# Review of a minibinder for the MPN domain of ABO_0214

The binder covered a surface formed by helices and adjoining loops on the MPN domain of UPF0758 protein ABO_0214 from Alcanivorax borkumensis. Methionine, valine and leucine side chains made part of this surface hydrophobic, while arginines, glutamates and asparagines offered charged and polar partners. All structures were computed, and effects on binding were predicted from those modelled interfaces rather than measured.

Target sequence: PLDNPDKAGQLLTAQLRGLPFEVFACLFLDNKHRLIAFEKLFQGTIDAAAVYPREVVRRAMEHNAAAVILAHNHPSGVAEPSQSDHAITRRLVEALGLVEVRVLDHLVIGDGGWVSLASRGAV

Starting binder: DDDDDDDSVSRYRRGNRRRRRGRRSNGILSPSELEEFEEYAERNVRHFREHGYSPEEEYTFERYERVLRILRRLRREQ

Modelled complex:
């Protein structure tokens, strides 16, 4: 089970570090936080208009997920979250909350590590 | 000792997050999108009622029942 941010961060870094473009991805988790599926959902420049809450909600319901961990990489290698990253996170928390899917975290993946928005109080 | 909180060593909080007042959709999902998800929840609830469910599926069934009630209420309030 993915029961702490270090486990999720290691997994997501292995999958997303070094990509030459932004990828927005989700870990879909059951009610015991076990991984159901990992999906890369959107690619290209990731901003509020490129992330579609409906699609994230649809995938979460199709997986019967109880929780999700959000992630994306910065091709620059710098893991510092942008204001757009915060806005995307708030929108997804709101949308997924309507269908009782809890957003546990949003991890931003860079070359030297990752940043957890939950660790910063943003989730 | 099963309540020893070994899953609470998870750094992700569980539990009683303070509830905000009844959530309005606020446009994050459109009326047609809310209807799509209501129909999806209805289909799943009907499936479980007609065919039964395993103990592992009970959480999912109960969640879909709650989600269905929430989505129906939001539609009535729109």
């Amino acid at each position: 089970p993915l029961d702490n941010p270090d486990k999720a961060g290691q997994l997501l870094t292995a999958q997303l570090r070094g990509l030459p473009f932004e990828v927005f991805a989700c870990l879909f988790l059951d009610n015991k936080h076990r991984l159901i599926a990992f999906e890369k959902l959107f690619q290209g420049t990731i901003d509020a208009a490129a992330v579609y809450p409906r699609e994230v909600v649809r995938r979460a319901m199709e997986h019967n997920a109880a929780a999700v961990i959000l992630a994306h990489n910065h091709p620059s290698g710098v893991a510092e979250p942008s204001q757009s990253d915060h806005a995307i996170t708030r929108r997804l928390v709101e949308a997924l909350g309507l269908v009782e899917v809890r957003v546990l975290d949003h991890l931003v993946i860079g070359d030297g590590g990752w940043v957890s928005l939950a660790s910063r109080g943003a989730v | 000792d099963d309540d020893d909180d070994d899953d609470s060593v998870s750094r992700y909080r569980r539990g009683n997050r303070r509830r905000r007042r009844g959530r309005r959709s606020n446009g994050i999902l459109s009326p047609s999108e809310l209807e799509e998800f209501e129909e999806y929840a209805e289909r799943n609830v009907r499936h479980f009622r007609e065919h039964g469910y395993s103990p592992e599926e009970e959480y999912t069934f109960e969640r879909y029942e709650r989600v269905l009630r929430i989505l129906r209420r939001l539609r009535r309030e729109q």

The 78-residue binder had a long N-terminal loop and two helices. On its first helix, F37 lay against target R54, V57, R58 and M61, while binder E33 and E36 formed salt bridges with target R54 and R58, respectively. Its second helix ran past target N64, V99 and E100. Each design below added binder mutations to the best sequence so far, called the working design.

## 1. E33D+Y64Q

Given E33D+Y64Q, the variant was expected to surpass the starting binder, and it became the working design. The shorter D33 still rested on target R54 but lost the salt bridge. On the second helix, binder Q64 kept the tyrosine's hydrogen bond to target N64 and gave up its contacts with target M61. A smaller polar residue may have suited this spot, although the contacts did not explain the gain.

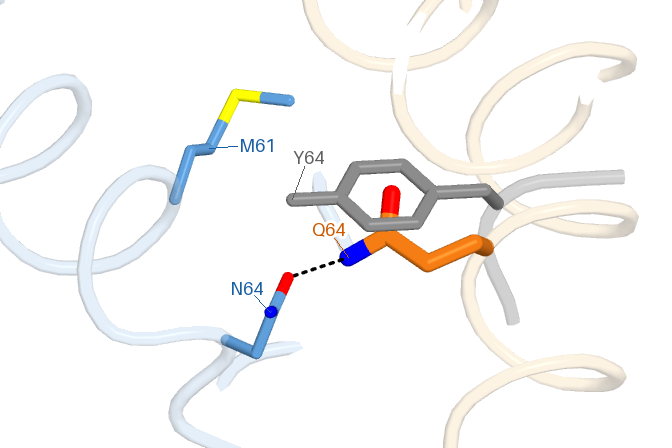
Y64Q beside target M61 and N64, with the old side chain gray, the new one orange and target residues blue. In every panel, a dashed line is a polar contact in that particular model; a bond that most other predictions lack is treated as absent in the text.

## 2. S10Q+I70S

The binder with S10Q+I70S was a stronger predicted hit, and both mutations were carried forward. Loop residue 10 traded glancing contact with target D3 and H33 for packing and a hydrogen bond with target S119. On the second helix, S70 lost the isoleucine's packing on target E100 and only grazed target L98. Either the new bond or the reduced bulk could have helped.

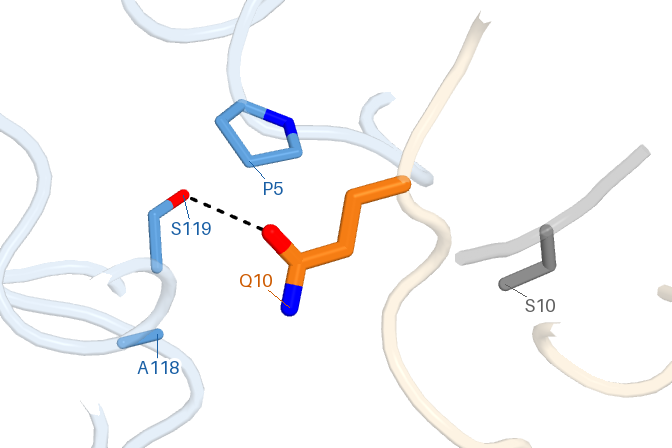
S10Q with target P5, A118 and S119, the old binder laid onto the new pose.

## 3. E36Q+Q64F

After E36Q+Q64F, modelled binding of the target deteriorated, and the pair was dropped. Neutral Q36 lost the salt bridge to target R58. Binder F64 leaned on target N64 without a hydrogen bond, though binder T60 gained one there. The lost charge pair and the bulky ring beside a polar residue were both plausible costs.

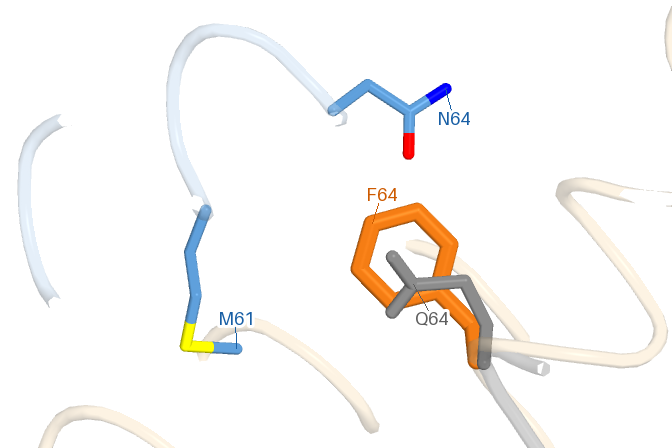
Q64F beside target M61 and N64.

## 4. E56A+L71W

Predicted binding with E56A+L71W worsened sharply, and the binder could not be placed reliably. On the working design's second helix, E56 had no lasting target contact, whereas L71 sat against target V99. Tryptophan may have been too large for that hydrophobic contact, though an effect of E56A could not be excluded.

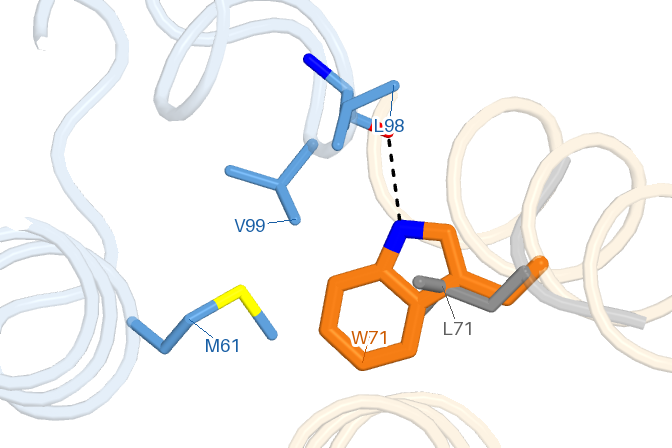
L71W with target M61, L98 and V99.

## 5. E36D+F37H

Given E36D+F37H, the variant was expected to fall far short of the working design, and no dependable bound arrangement emerged. Aspartate shortened the side chain that had reached target R58. Histidine put a polar ring where phenylalanine had covered target V57, M61 and the neighbouring arginines. Either change could have loosened the first helix's hold.

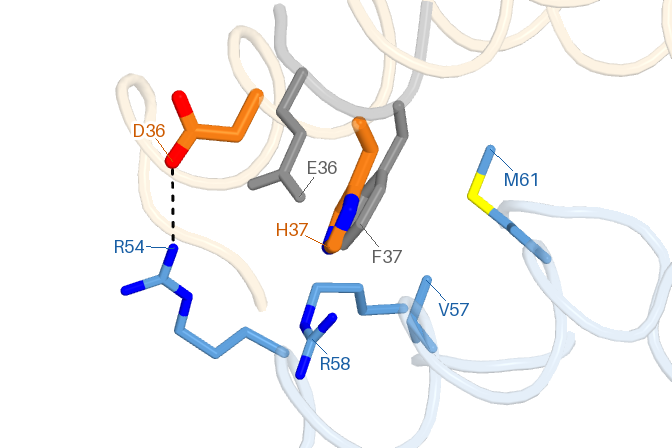
F37H and E36D with target R54, V57, R58 and M61.

## 6. R11N+G15V

The binder with R11N+G15V was a comparable predicted hit and was not adopted. These loop positions lost faint contacts, residue 11 with target D3 and N4 and residue 15 with target R102. A hydrogen bond from the binder's R13 backbone to target R102 also disappeared, suggesting that this stretch contributed little.

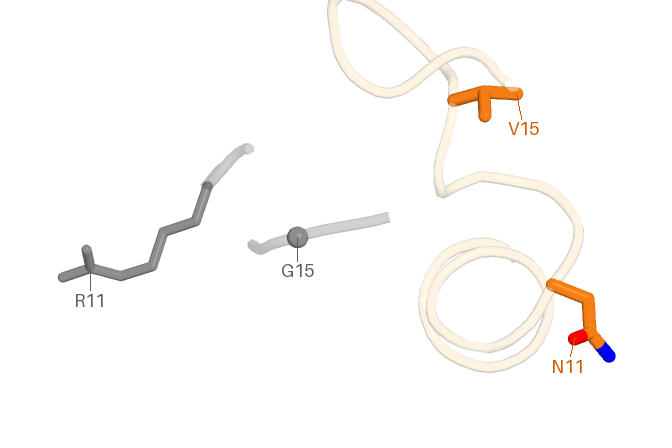
R11N and G15V, the old binder laid onto the new pose, with no target residue close enough to draw.

## 7. Q64M+V67I

After Q64M+V67I, computed binding declined, so the working design stood. Methionine lost the hydrogen bond to target N64, while binder I67 met target V99 and E100 just as valine had. The binder shifted, and its Y12 left target D3, N4 and P5. A long nonpolar residue at 64 or extra bulk at 67 may have unsettled the second helix.

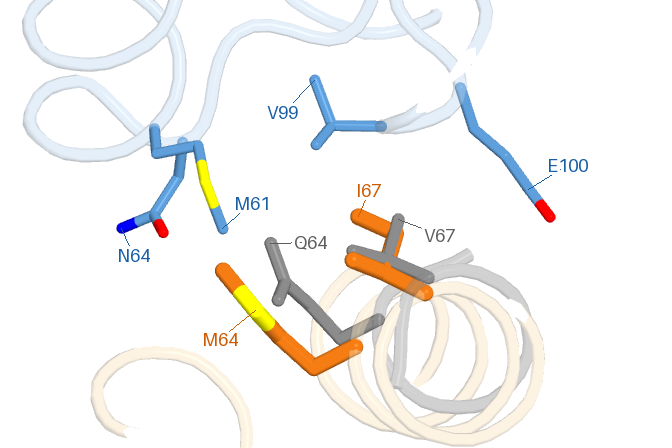
V67I and Q64M with target M61, N64, V99 and E100.

## 8. R23K+F37V

Binding with R23K+F37V was predicted to worsen greatly. Loop residue 23 lost only a light touch on target G97 and L98. V37 still reached target V57 and M61, but no longer R54 or R58. New contacts from binder Y40 and N44 did not compensate. The likeliest reading was that position 37 needed the ring's breadth as well as its hydrophobicity.

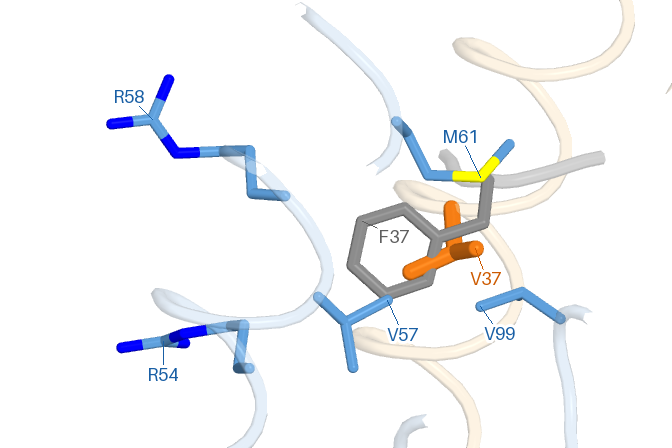
F37V with target R54, V57, R58, M61 and V99.

## 9. R11H+F37N

Given R11H+F37N, the variant was expected to bind far more weakly, and its position on the target was uncertain. Binder R11 had only brushed target D3 and N4, and had been replaced without cost in design 6. Suspicion therefore fell on N37, a small polar residue poorly suited to covering target V57 and M61.

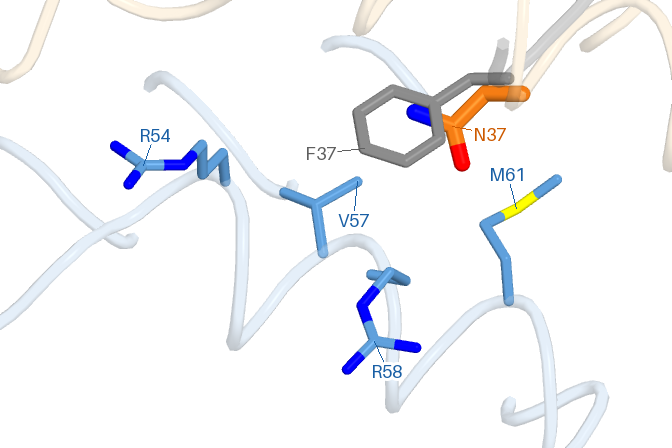
F37N with target R54, V57, R58 and M61.

## 10. R11N+N16H

The binder with R11N+N16H was predicted to match the working design, which was retained. N11 lost the arginine's faint contacts, and binder residue 16 had no steady partner before or after. The pose moved and binder Y12 left target D3, N4 and P5, so those loop contacts appeared dispensable.

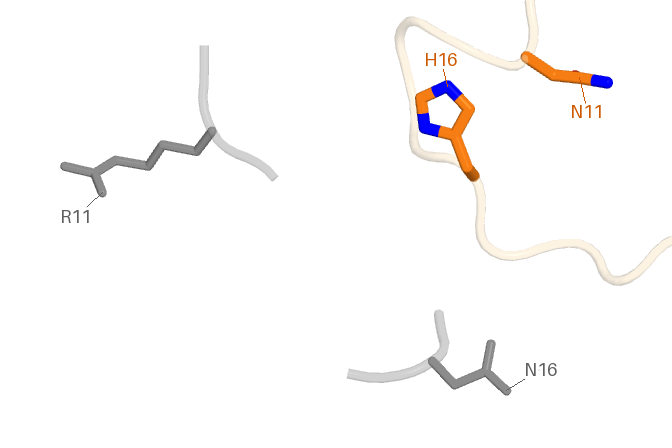
R11N and N16H, the old binder laid onto the new pose, with no target residue near enough to show.

## 11. S25D+L74F

After S25D+L74F, predicted binding improved, giving a new working design. Loop residue 25 lost its slight contact with target E94 and L98, while F74, late in the second helix, lay on target L98 as leucine had. The pose shifted, bringing binder L29 onto target P53 and A95 and binder L71 onto target L98, while binder Y12 left the target's N-terminus. This wider hydrophobic packing may have explained the gain, but neither mutation could be credited alone.

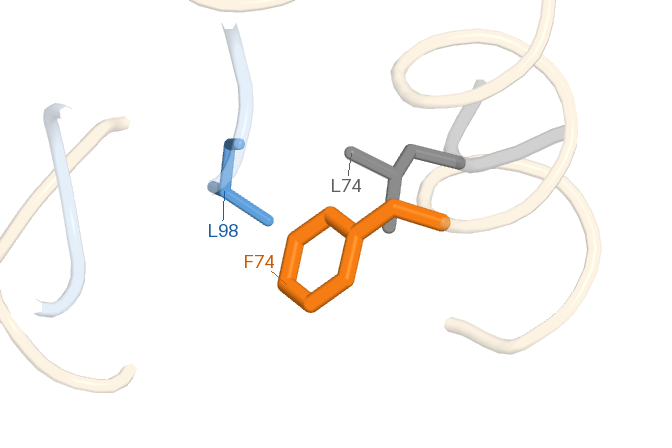
L74F beside target L98.

## 12. Y40I+Y59Q

Modelled binding with Y40I+Y59Q held, and neither mutation was kept. I40 preserved the packing on target M61, suggesting that a ring was unnecessary there, while Q59 scarcely reached target N31. Binder R63 lost hydrogen bonds to the target backbone. A new salt bridge from binder R43 to target E62 and hydrogen bonds from binder N44 may have offset the losses.

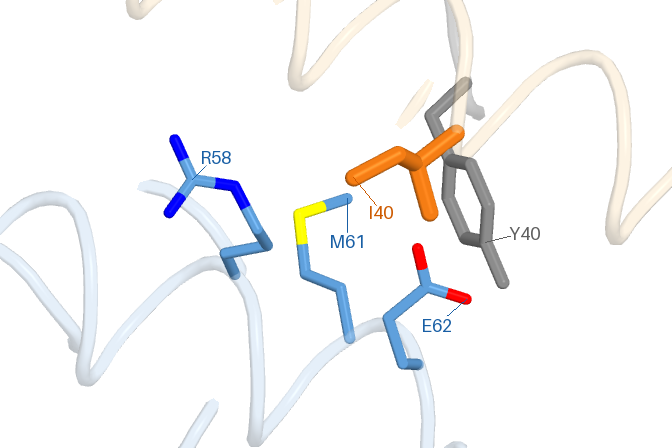
Y40I with target R58, M61 and E62.

## 13. Q64S+F74R

Given Q64S+F74R, the variant was expected to roughly equal the working design, which stayed in place. Serine lost the hydrogen bond to target N64, and arginine kept little of the ring's contact with target L98. Binder Y40, Y59 and T60 gained contacts with target M61, A66 and N64, respectively. Neither the glutamine's bond nor the ring at 74 therefore seemed essential.

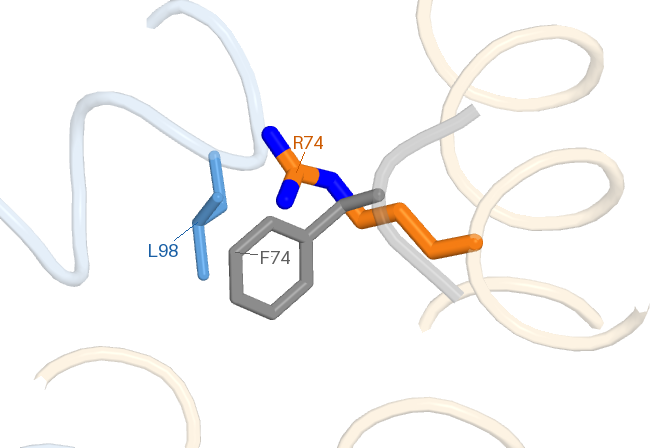
F74R beside target L98.

## 14. Y12N+N16Q

The binder with Y12N+N16Q was a comparable hit by prediction and was set aside. Neither loop position engaged the target steadily before or after mutation, consistent with this segment lying outside the interface.

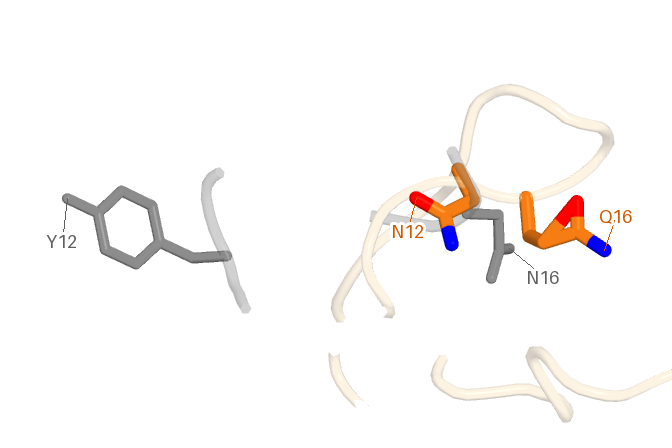
Y12N and N16Q, the old binder laid onto the new pose, with no target residue within drawing range.

## 15. L34K+S70F

After L34K+S70F, computed binding deteriorated severely. Binder S70 had by now formed a hydrogen bond to the backbone of target L98, and phenylalanine replaced it with packing. K34 lost the leucine's marginal contact with that same residue. The binder moved, and its R63 lost bonds to the backbone of target V99 and E100. The ring may have displaced the second helix, or lysine may have been unwelcome near the hydrophobic patch.

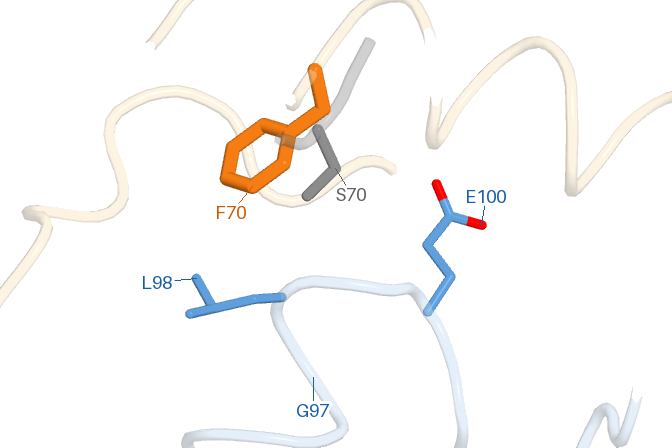
S70F with target G97, L98 and E100.

## 16. N44K+Y59Q

Binding with N44K+Y59Q was predicted to hold, leaving the working design unchanged. Binder residue 44, previously without a steady partner, formed hydrogen bonds to target N64 and the M61 backbone. Q59 exchanged packing on target N31 for a hydrogen bond, while binder L71 lost touch with target L98. The added bonds brought no net benefit, perhaps because they competed with water.

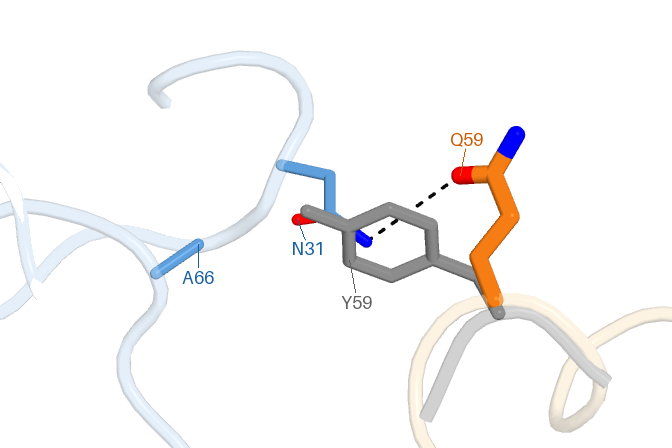
Y59Q with target N31 and A66.

## 17. V9L+R63V

Given V9L+R63V, the variant was expected to bind about as well as the working design and was not carried forward. Loop residue 9 still had no steady contact. Binder R63 had bonded to the backbone of target A65, V99 and E100, whereas valine simply rested on target N64. New contacts from binder Y59 to target D30 and N64 may have made up the difference.

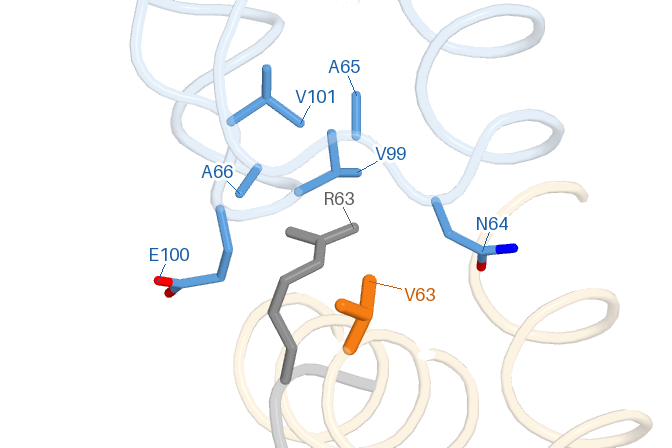
R63V with target N64, A65, A66, V99, E100 and V101.

## 18. D33N+E36R

The binder with D33N+E36R was a far weaker predicted hit, with no trustworthy placement. D33 had lain against target R54, and E36 had paired with target R58. Removing both acids and adding a positive charge opposite these arginines probably turned attraction into repulsion.

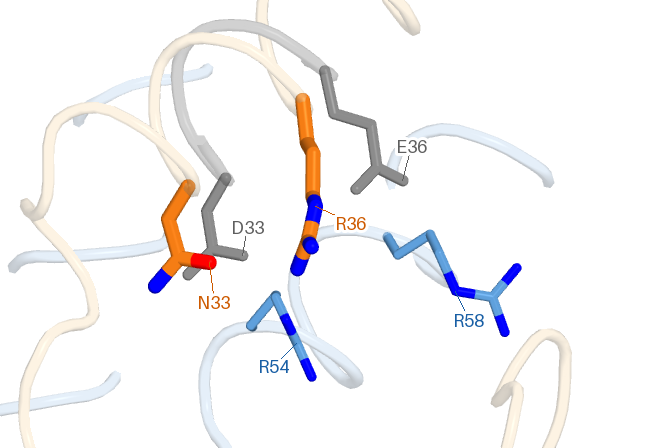
D33N and E36R with target R54 and R58.

## 19. Y59L+R63D

After Y59L+R63D, modelled binding fell steeply. L59 maintained the packing on target N31, but D63 swapped the arginine's bonds to the target backbone for one to target N31. Binder L29 and L71 also came away from target P53 and L98, respectively. Because valine had been tolerated at 63, a negative charge near target E100 was a likelier cause than the lost bonds alone.

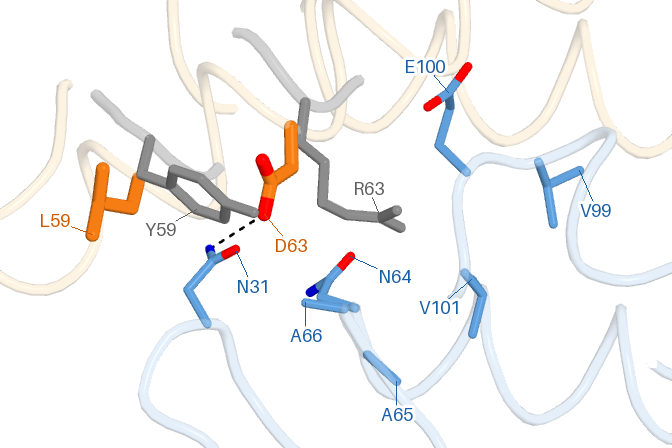
R63D and Y59L with target N31, N64, A65, A66, V99, E100 and V101.

## The best design and what the target favored

Design 11, carrying S10Q+S25D+E33D+Y64Q+I70S+L74F, was the best overall. It was predicted to bind far better than the start, through a confidently modelled interface.

Final binder: DDDDDDDSVQRYRRGNRRRRRGRRDNGILSPSDLEEFEEYAERNVRHFREHGYSPEEEYTFERQERVLRSLRRFRREQ

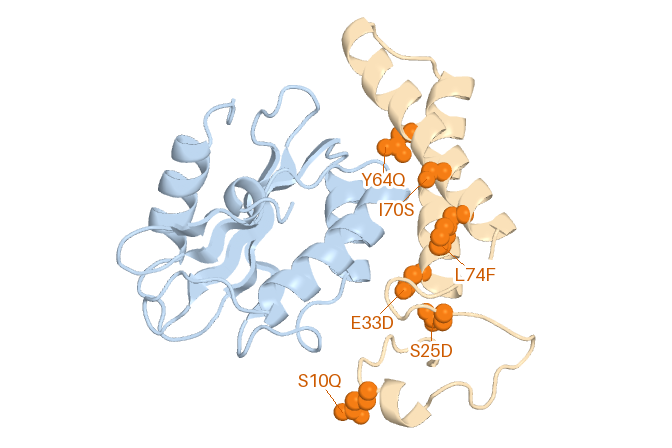
The final complex, with the target pale blue, the binder pale orange and side chains that differ from the start as orange spheres.

Because mutations came in pairs, preferences at single positions remained inferences. The predictions most consistently favored phenylalanine at binder position 37, spanning target R54, V57, R58 and M61. Beside it they favored acids facing the target's arginines, with glutamate at 36 and aspartate at 33. Hydrophobic binder residues I28, L29, V67 and L71 extended the interface over target P53, A95, L98 and V99, accompanied by modest polar side chains at binder positions 64 and 70.

Much of the binder's early loop tolerated change, as did positions 40, 44, 59 and 74, and extra hydrogen bonds did not reliably help. The predictions favored avoiding smaller or polar replacements at 37, loss or reversal of the charge at 36, an acid at 63, large hydrophobic residues at 64, and bulky rings at 70 or 71.